Student: The target is a DUF6907 domain-containing protein from Streptomyces: MGRTVPAHVNSADEPIPFFLTPRSEALAAPAIPAPRSEAAGRMVQARIGGALVTIPCPTWCVVDHVEDDAAFIQDVSHHSLPISLPAPTFGGGQEQTEEILTADVSQWPFSSGPTATPFVSLDASGDSLCAELAPEALEAFADQLEAHADKLRQLARLAAVARTAGGAR

The starting minibinder is: SRLRAIFKKLRRYVENYDYYIRRGRRRLRFRVRPLLKRARRVLQEERPSDNAELWARYREFRRFYRRV

Predicted structure:
């Protein structure tokens, strides 16, 4: 599983059930949809400004558009199940984890501009602004993450050497 | 306004945090995150005249999300 790491820090990779209840048939789709952005979706009910209407919804979207209840049509959005990486951090005097690199496929179908086409929303951390990435930009970032992982291994080896060289204080 | 509607929904999660967190941290994050993305988009598109105060309020909701 080198391509996608589930967000859980436990030994089992399982998503937590949604409070938003997606249509059960739509949840048969994988957590990260295959890149077939124009694959036939389905027509679903949405509540927009209090009125029930029917909108197209791609197979990778897990949003319950009735419960989401967007106030305006241009605020309707589609989202896949997000993925995250558990990262070590320190808080309250002990080691903890924080979910970083949270990403999902997103779309604002009724907006103008490039986000009317599906894109990737990426959070570097909980405090960062969401980046809006084309698929190619996400692939390039994934290459950078691989290179950075090699650098982390080099730092671990350097630290191990430094410990044995007697810099214990 | 679009932003007021979004902030009203976000405020509901903040004010009822104990109710929502008991039902699942990841579920709460899944519901809050899209609202934050929507709010950021509206702020960037509309550039409201009260821009600094609205961005500050958005950042407060981001800090809430980080603690979830």
């Amino acid at each position: 599983m080198g391509r996608t790491v589930p967000a859980h820090v436990n030994s089992a990779d399982e998503p937590i059930p949604f409070f938003l209840t997606p249509r059960s048939e739509a949840l048969a789709a994988p957590a990260i949809p295959a890149p077939r952005s124009e694959a036939a979706g389905r027509m679903v009910q949405a509540r927009i400004g209090g009125a029930l209407v029917t909108i197209p919804c791609p197979t990778w979207c897990v949003v319950d558009h009735v419960e989401d209840d967007a106030a305006f049509i241009q605020d309707v959005s589609h989202h896949s199940l997000p993925i995250s990486l558990p990262a070590p951090t320190f808080g309250g005097g002990q080691e903890q984890t924080e979910e970083i690199l949270t990403a999902d496929v997103s779309q604002w179908p009724f907006s103008s501009g490039p986000t009317a086409t599906p894109f990737v929303s990426l959070d570097a951390s909980g405090d960062s602004l969401c980046a809006e990435l084309a698929p190619e930009a996400l692939e390039a970032f994934a290459d950078q993450l691989e290179a950075h992982a090699d650098k982390l291994r080099q730092l671990a080896r350097l630290a191990a050497v430094a410990r044995t060289a007697g810099g214990a204080r | 306004s679009r932003l007021r509607a979004i902030f009203k929904k976000l405020r509901r999660y903040v004010e009822n945090y104990d109710y929502y967190i008991r039902r699942g941290r990841r579920r709460l994050r899944f519901r809050v995150r899209p609202l934050l993305k929507r709010a950021r988009r509206v702020l960037q598109e509309e550039r409201p005249s009260d821009n600094a105060e609205l961005w500050a309020r958005y950042r407060e909701f981001r800090r809430f999300y980080r603690r979830v």

Tutor: Every structure and effect here is predicted, and none rests on a binding measurement.

Student: What does the first trial, p.Arg31Glu in the binder's second helix, do?

Tutor: It is predicted to be neutral, so the starting design remains the current lead. Arg31 forms a salt bridge with target Glu67, whereas glutamate finds no lasting partner. Binder Arg33 and Lys37 gain hydrogen bonds to target Ser121, which may compensate.

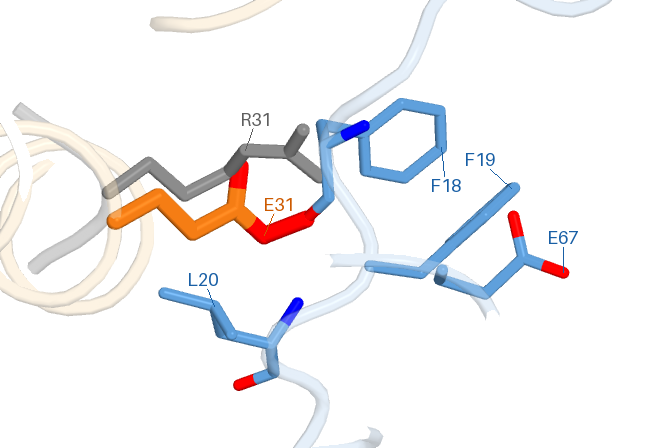
The p.Arg31Glu site near target Phe18 and Glu67, with the old side chain gray, the new one orange and target residues blue. Here and below, any dashes link polar atoms that lie close in one sampled model; a bond that most other predictions lack is treated as absent in the text.

Student: What about p.Arg62Leu with p.Arg66Asp, in the third helix?

Tutor: The pair is predicted to be severely harmful. Arg62 donates hydrogen bonds to the backbone of target Gly126 and Ser128, while Arg66 pairs with target Glu98 and Asp127. The variant cannot be placed reliably on the target. Leucine's side chain cannot hydrogen-bond and aspartate may repel those acids, but their effects cannot be separated.

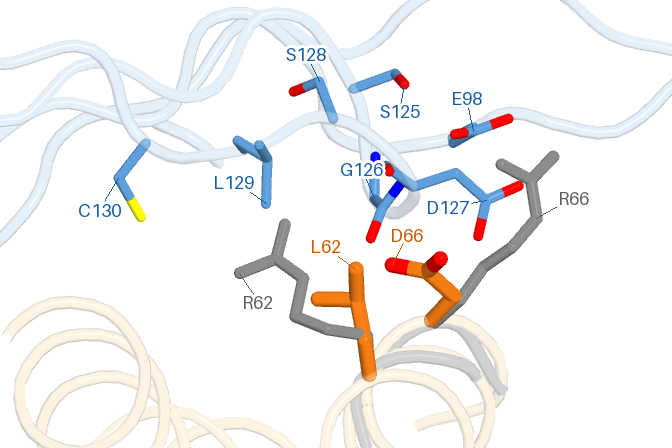
The p.Arg62Leu and p.Arg66Asp variant overlaid on the earlier pose, with target Glu98 and Ser125 to Cys130.

Student: And p.Arg26Gln, in the second helix?

Tutor: It comes out level in the prediction and is not kept. Arg26 only grazes target Glu99, and glutamine hydrogen-bonds to it as the binder shifts. A positive charge seems unnecessary here.

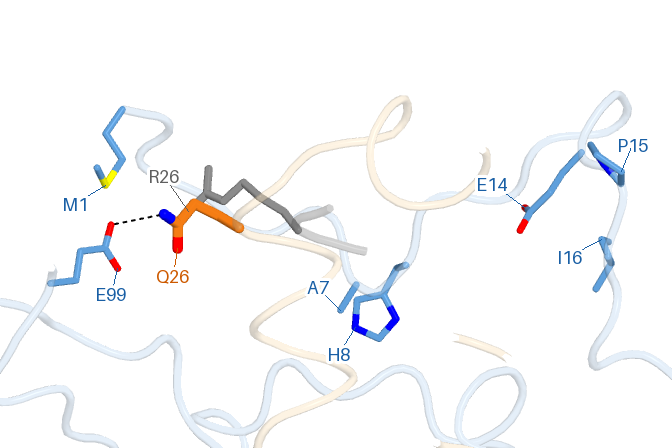
The p.Arg26Gln site with target Glu14, Pro15, Ile16 and Glu99.

Student: How does p.Arg41His, in that same helix, fare alongside p.Arg62Lys?

Tutor: Predicted affinity rises, and this becomes the current lead. Arg41 rests against target Trp108 and hydrogen-bonds to Ser111 and Thr115; histidine gives up those bonds and lies against Trp108 and Thr115. Binder Lys62 moves its backbone hydrogen bonding to target Asp127 and touches Leu129. A compact ring may suit the tryptophan surface, though either swap could supply the gain.

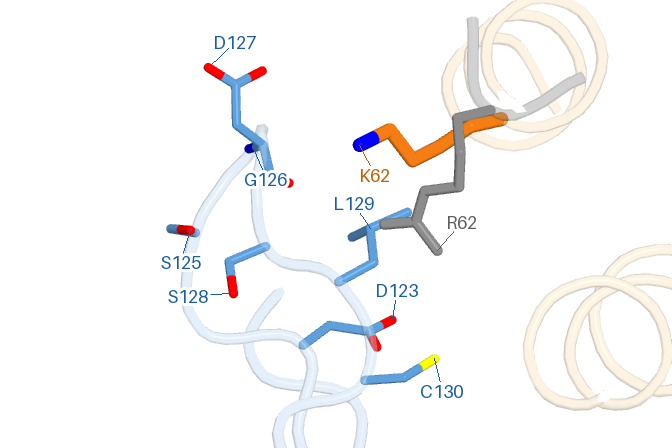
The p.Arg62Lys site with target Asp123 and Ser125 to Cys130.

Student: What happens with p.Tyr19Met, in the first helix, plus p.Lys62Tyr?

Tutor: The variant underperforms in silico. Neither residue at binder position 19 keeps contact with the target. Tyr62 leans on target Asp127 and Ser128 but lacks lysine's backbone hydrogen bond, and the shifted pose separates binder Arg38 from target Ser77. The lost bonds are plausible causes, although Met19 could also affect the binder's fold.

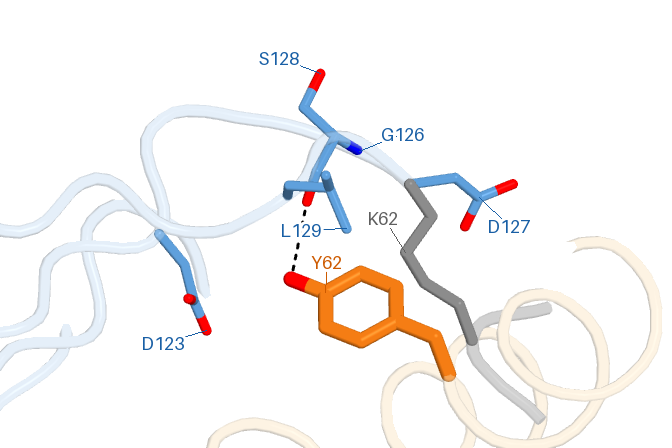
The p.Lys62Tyr site with target Asp123 and Gly126 to Leu129.

Student: What does p.Arg40Trp do in the second helix?

Tutor: It is predicted to be harmless, with no gain, so Arg40 stays. Its hydrogen bonds to the backbone of target Leu129 and Cys130 give way to tryptophan packing against Ser128. In the shifted pose, binder Arg38 loses partners while Arg29 engages target Glu99 and Thr102, perhaps balancing the exchange.

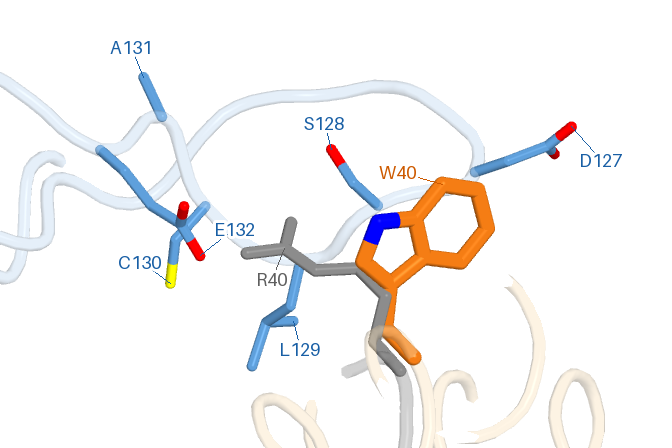
The p.Arg40Trp site with target Asp127 to Glu132.

Student: And p.Pro34Val, within that helix?

Tutor: This swap comes out ahead in the prediction and joins the current lead. Both residues sit against target His79, but valine restores the backbone NH that proline lacks, possibly steadying the helix. Along it, binder Arg29 gains a salt bridge to target Glu99, Phe30 reaches Val63, and His41 hydrogen-bonds to Thr115.

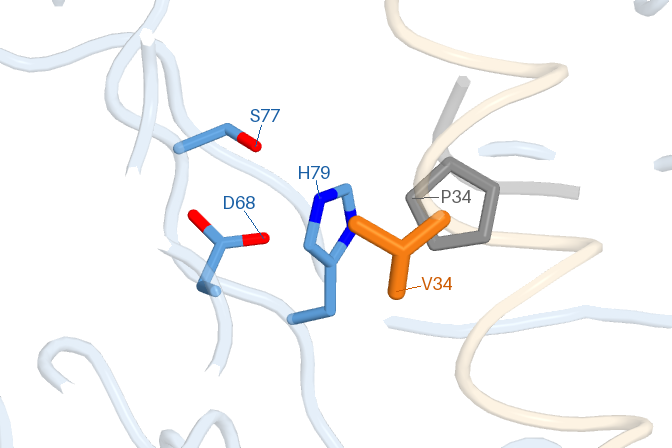
The p.Pro34Val site with target Asp68, Ser77 and His79.

Student: How about p.Lys37Thr in the second helix with p.Arg59Tyr in the third?

Tutor: Predicted affinity falls sharply. Lys37 reaches the target's strands, pairing with Asp104 and hydrogen-bonding to His79 and Ser106. Short, uncharged threonine only touches Trp108, and binder Arg33 loses its bridge to target Asp123. Position 59 makes no stable contact either way, so losing the lysine is the likelier cause, though it is not isolated.

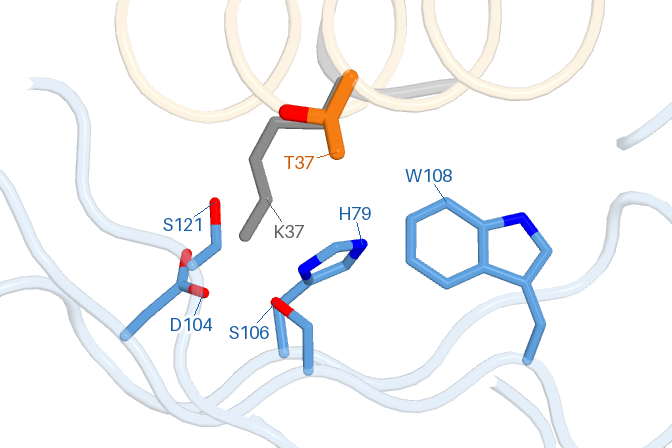
The p.Lys37Thr site with target His79, Asp104, Ser106, Trp108 and Ser121.

Student: What comes of p.Arg29Lys, in the second helix?

Tutor: It is predicted to be neutral and is set aside. Arginine's salt bridge with target Glu99 fades to a glancing contact. Bridges from binder Arg40 to target Glu132 and from Arg66 to Glu98 appear, perhaps offsetting that.

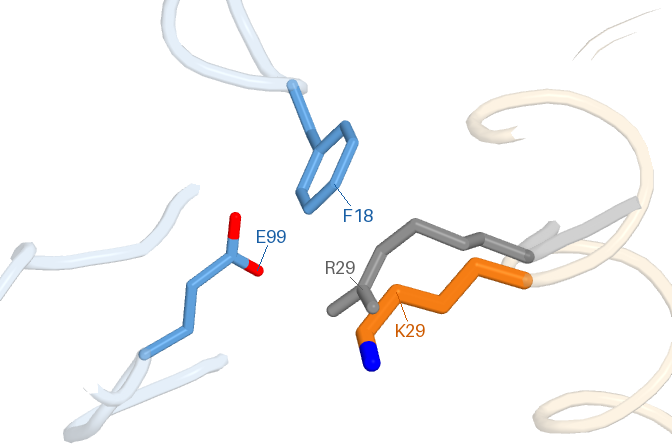
The p.Arg29Lys site with target Phe18 and Glu99.

Student: And p.Arg59Val, in the third helix?

Tutor: Predicted affinity holds steady, and the current lead stands. Neither side chain engages the target, although the pose moves and binder Arg40 and Tyr58 settle against target Leu129. Arg59 appears dispensable.

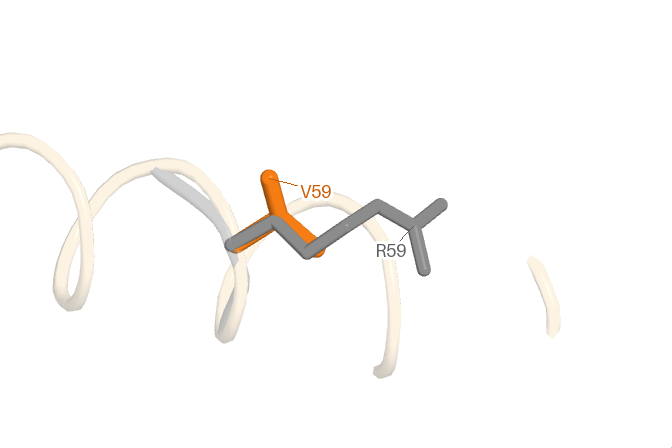
The p.Arg59Val site, with the old binder overlaid on the new pose and no target residue close enough to draw.

Student: What does p.Arg38Lys do in the second helix?

Tutor: It is predicted to be beneficial and is carried forward. Lysine keeps arginine's salt bridge to target Asp68 and hydrogen bond to the Asp75 backbone, while releasing Ser77 and Trp108. Binder Arg40 now packs against target Leu129, and Lys62 bonds to the Ser128 backbone. The slimmer side chain may let the binder seat better.

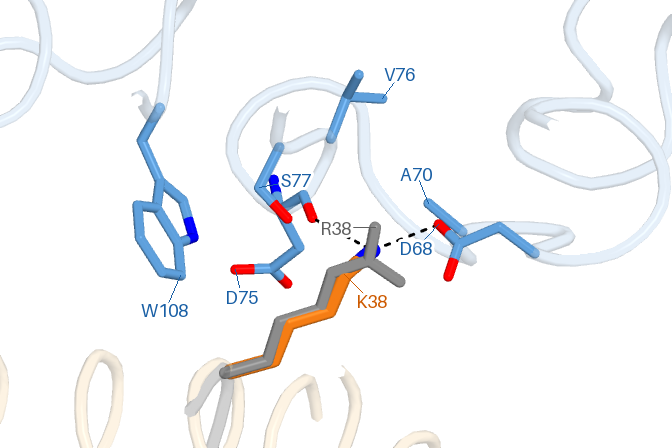
The p.Arg38Lys site with target Asp68, Asp75, Ser77 and Trp108.

Student: How does p.Gln44Arg fare, farther along that helix?

Tutor: It performs on a par in silico, so it is not adopted. Glutamine just brushes target Glu132, and arginine finds no consistent partner, suggesting a peripheral position.

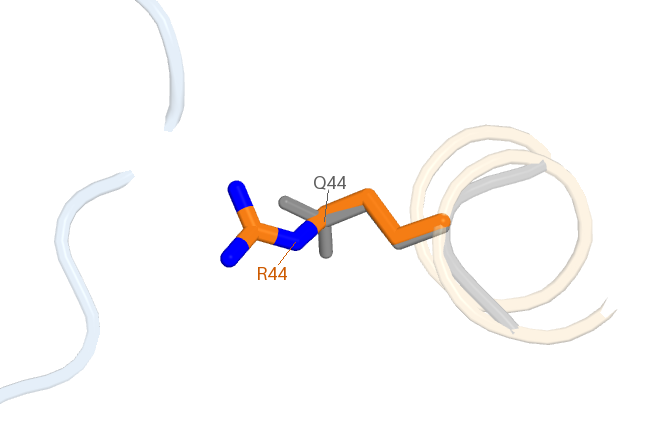
The p.Gln44Arg site, with the old binder overlaid on the new pose and no target residue near enough to show.

Student: What about p.His41Asp?

Tutor: That swap is predicted to be strongly deleterious. Histidine packs against target Trp108 and Thr115 and hydrogen-bonds to the latter. Aspartate loses these contacts and brings a negative charge close to target Glu132, so repulsion probably compounds the lost packing.

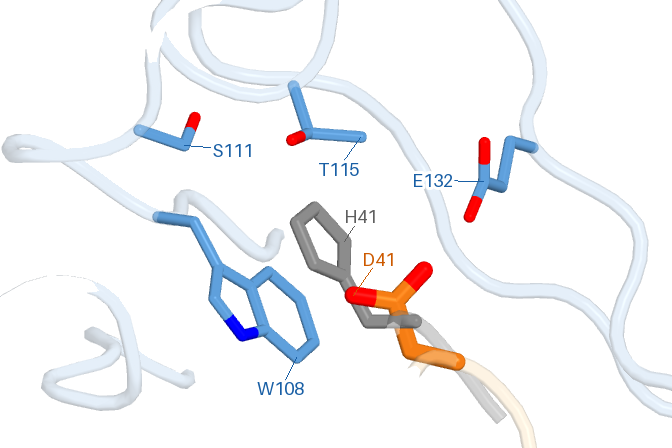
The p.His41Asp site with target Trp108, Ser111, Thr115 and Glu132.

Student: And p.Arg29Lys again, now with Lys38 in place?

Tutor: Once more it comes out level in the prediction, and Arg29 stays. The bridge to target Glu99 dwindles as before, this time without new contacts elsewhere, so it seems to contribute little.

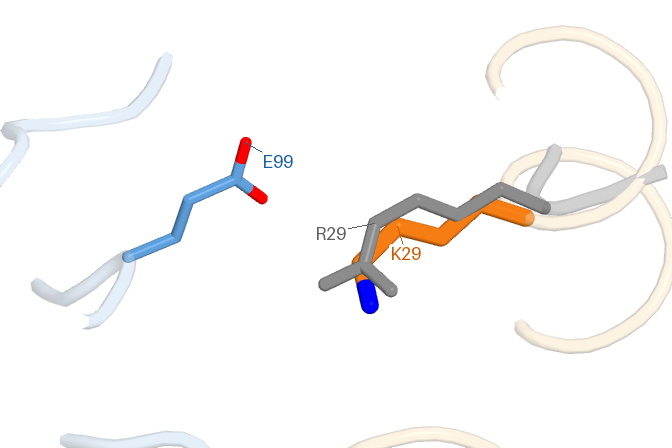
The p.Arg29Lys site beside target Glu99.

Student: What happens when p.Lys38Arg accompanies p.Gln44Arg?

Tutor: The pair comes out behind in the prediction. Binder Arg38 regains target Ser77 and Trp108, and Arg44 forms a salt bridge with Glu132, so the added contacts do not explain the decline. Since p.Gln44Arg alone is neutral and lysine already beats arginine at 38, the reversal is the probable cause.

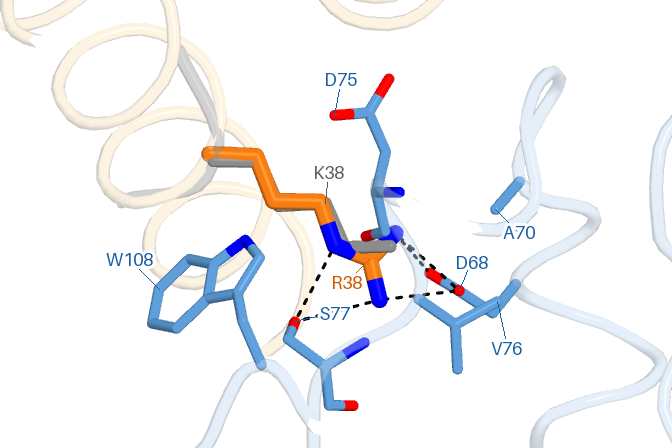
The p.Lys38Arg site with target Asp68, Asp75, Ser77 and Trp108.

Student: What does p.Arg2Val do, at the start of the first helix?

Tutor: Predicted affinity falls steeply. Arg2 lies along target Phe72, Gln74 and Asp75, forming a salt bridge with the last. Valine still touches Phe72 and Asp75 but loses the bridge and Gln74, and the pose shifts. Arginine's reach and charge seem to anchor this end.

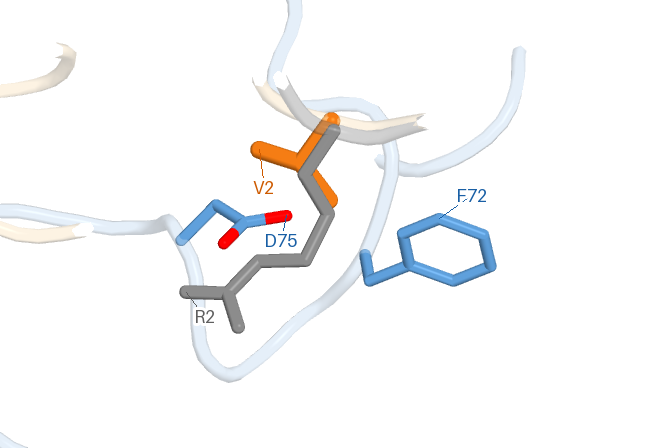
The p.Arg2Val site with target Phe72 and Asp75, the old binder overlaid on the new pose.

Student: And p.Ala56Arg, in the third helix?

Tutor: It is predicted to be neutral, leaving the current lead unchanged. Neither residue holds a target contact, and extra positive charge without a partner seems to add nothing.

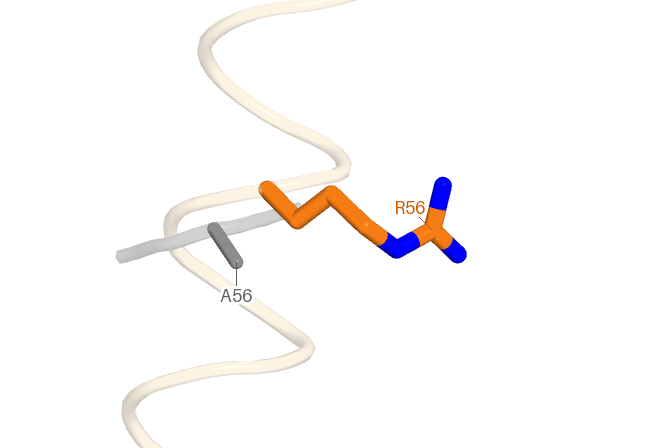
The p.Ala56Arg site, with no target residue close enough to draw.

Student: How does p.Lys62Ser fare?

Tutor: Predicted affinity is about the same, so Lys62 stays. Lysine hydrogen-bonds to the backbone of target Ser128, whereas serine bonds to that of Gly126. This loop apparently accepts a small, uncharged donor too.

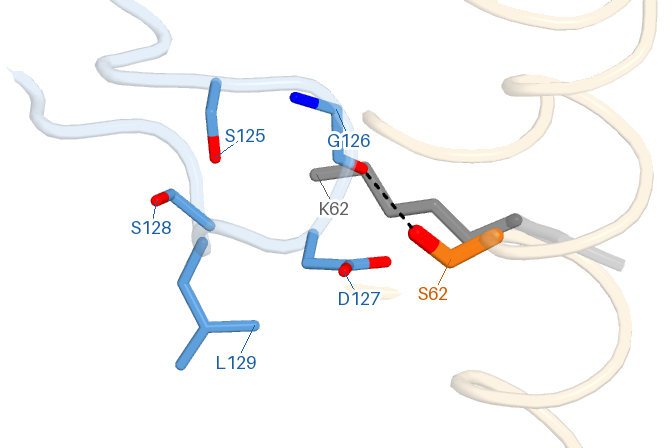
The p.Lys62Ser site with target Ser125 to Leu129.

Student: Which design is best overall?

Tutor: The current lead, carrying p.Pro34Val, p.Arg38Lys, p.Arg41His and p.Arg62Lys, far outperforms the start in silico and has a confidently predicted interface. Its sequence is: SRLRAIFKKLRRYVENYDYYIRRGRRRLRFRVRVLLKKARHVLQEERPSDNAELWARYREFKRFYRRV

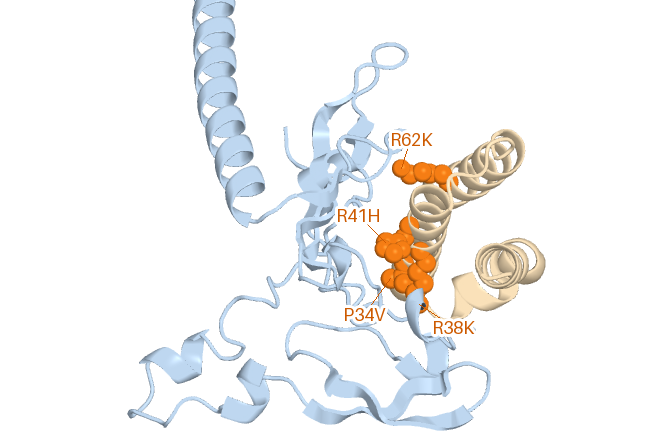
The final complex, with the target pale blue, the binder pale orange and side chains that differ from the start as orange spheres.

Student: What does this target want from a binder?

Tutor: The predictions favor positive side chains placed against particular target acids: binder Arg2 at Asp75, lysine rather than arginine at 38 for Asp68, and probably Lys37 at Asp104 and Arg66 at Asp127. Binder Arg33 also bridges target Asp104 and Asp123, and Phe30 covers Val62, Val63 and Pro82, though neither is varied.

They favor valine over proline at binder position 34, against target His79, and histidine at 41, against Trp108 and Thr115. At 62, a donor such as lysine or serine appears to suit the backbone of the target's Gly126 to Ser128 loop. Binder positions 26, 29, 31, 40, 44, 56 and 59 tolerate the individual swaps tried.

The predictions argue against aspartate at 41 and a short, uncharged residue at 2. With less certainty, because those swaps come in pairs, they also disfavor threonine at 37, leucine or tyrosine at 62, and aspartate at 66.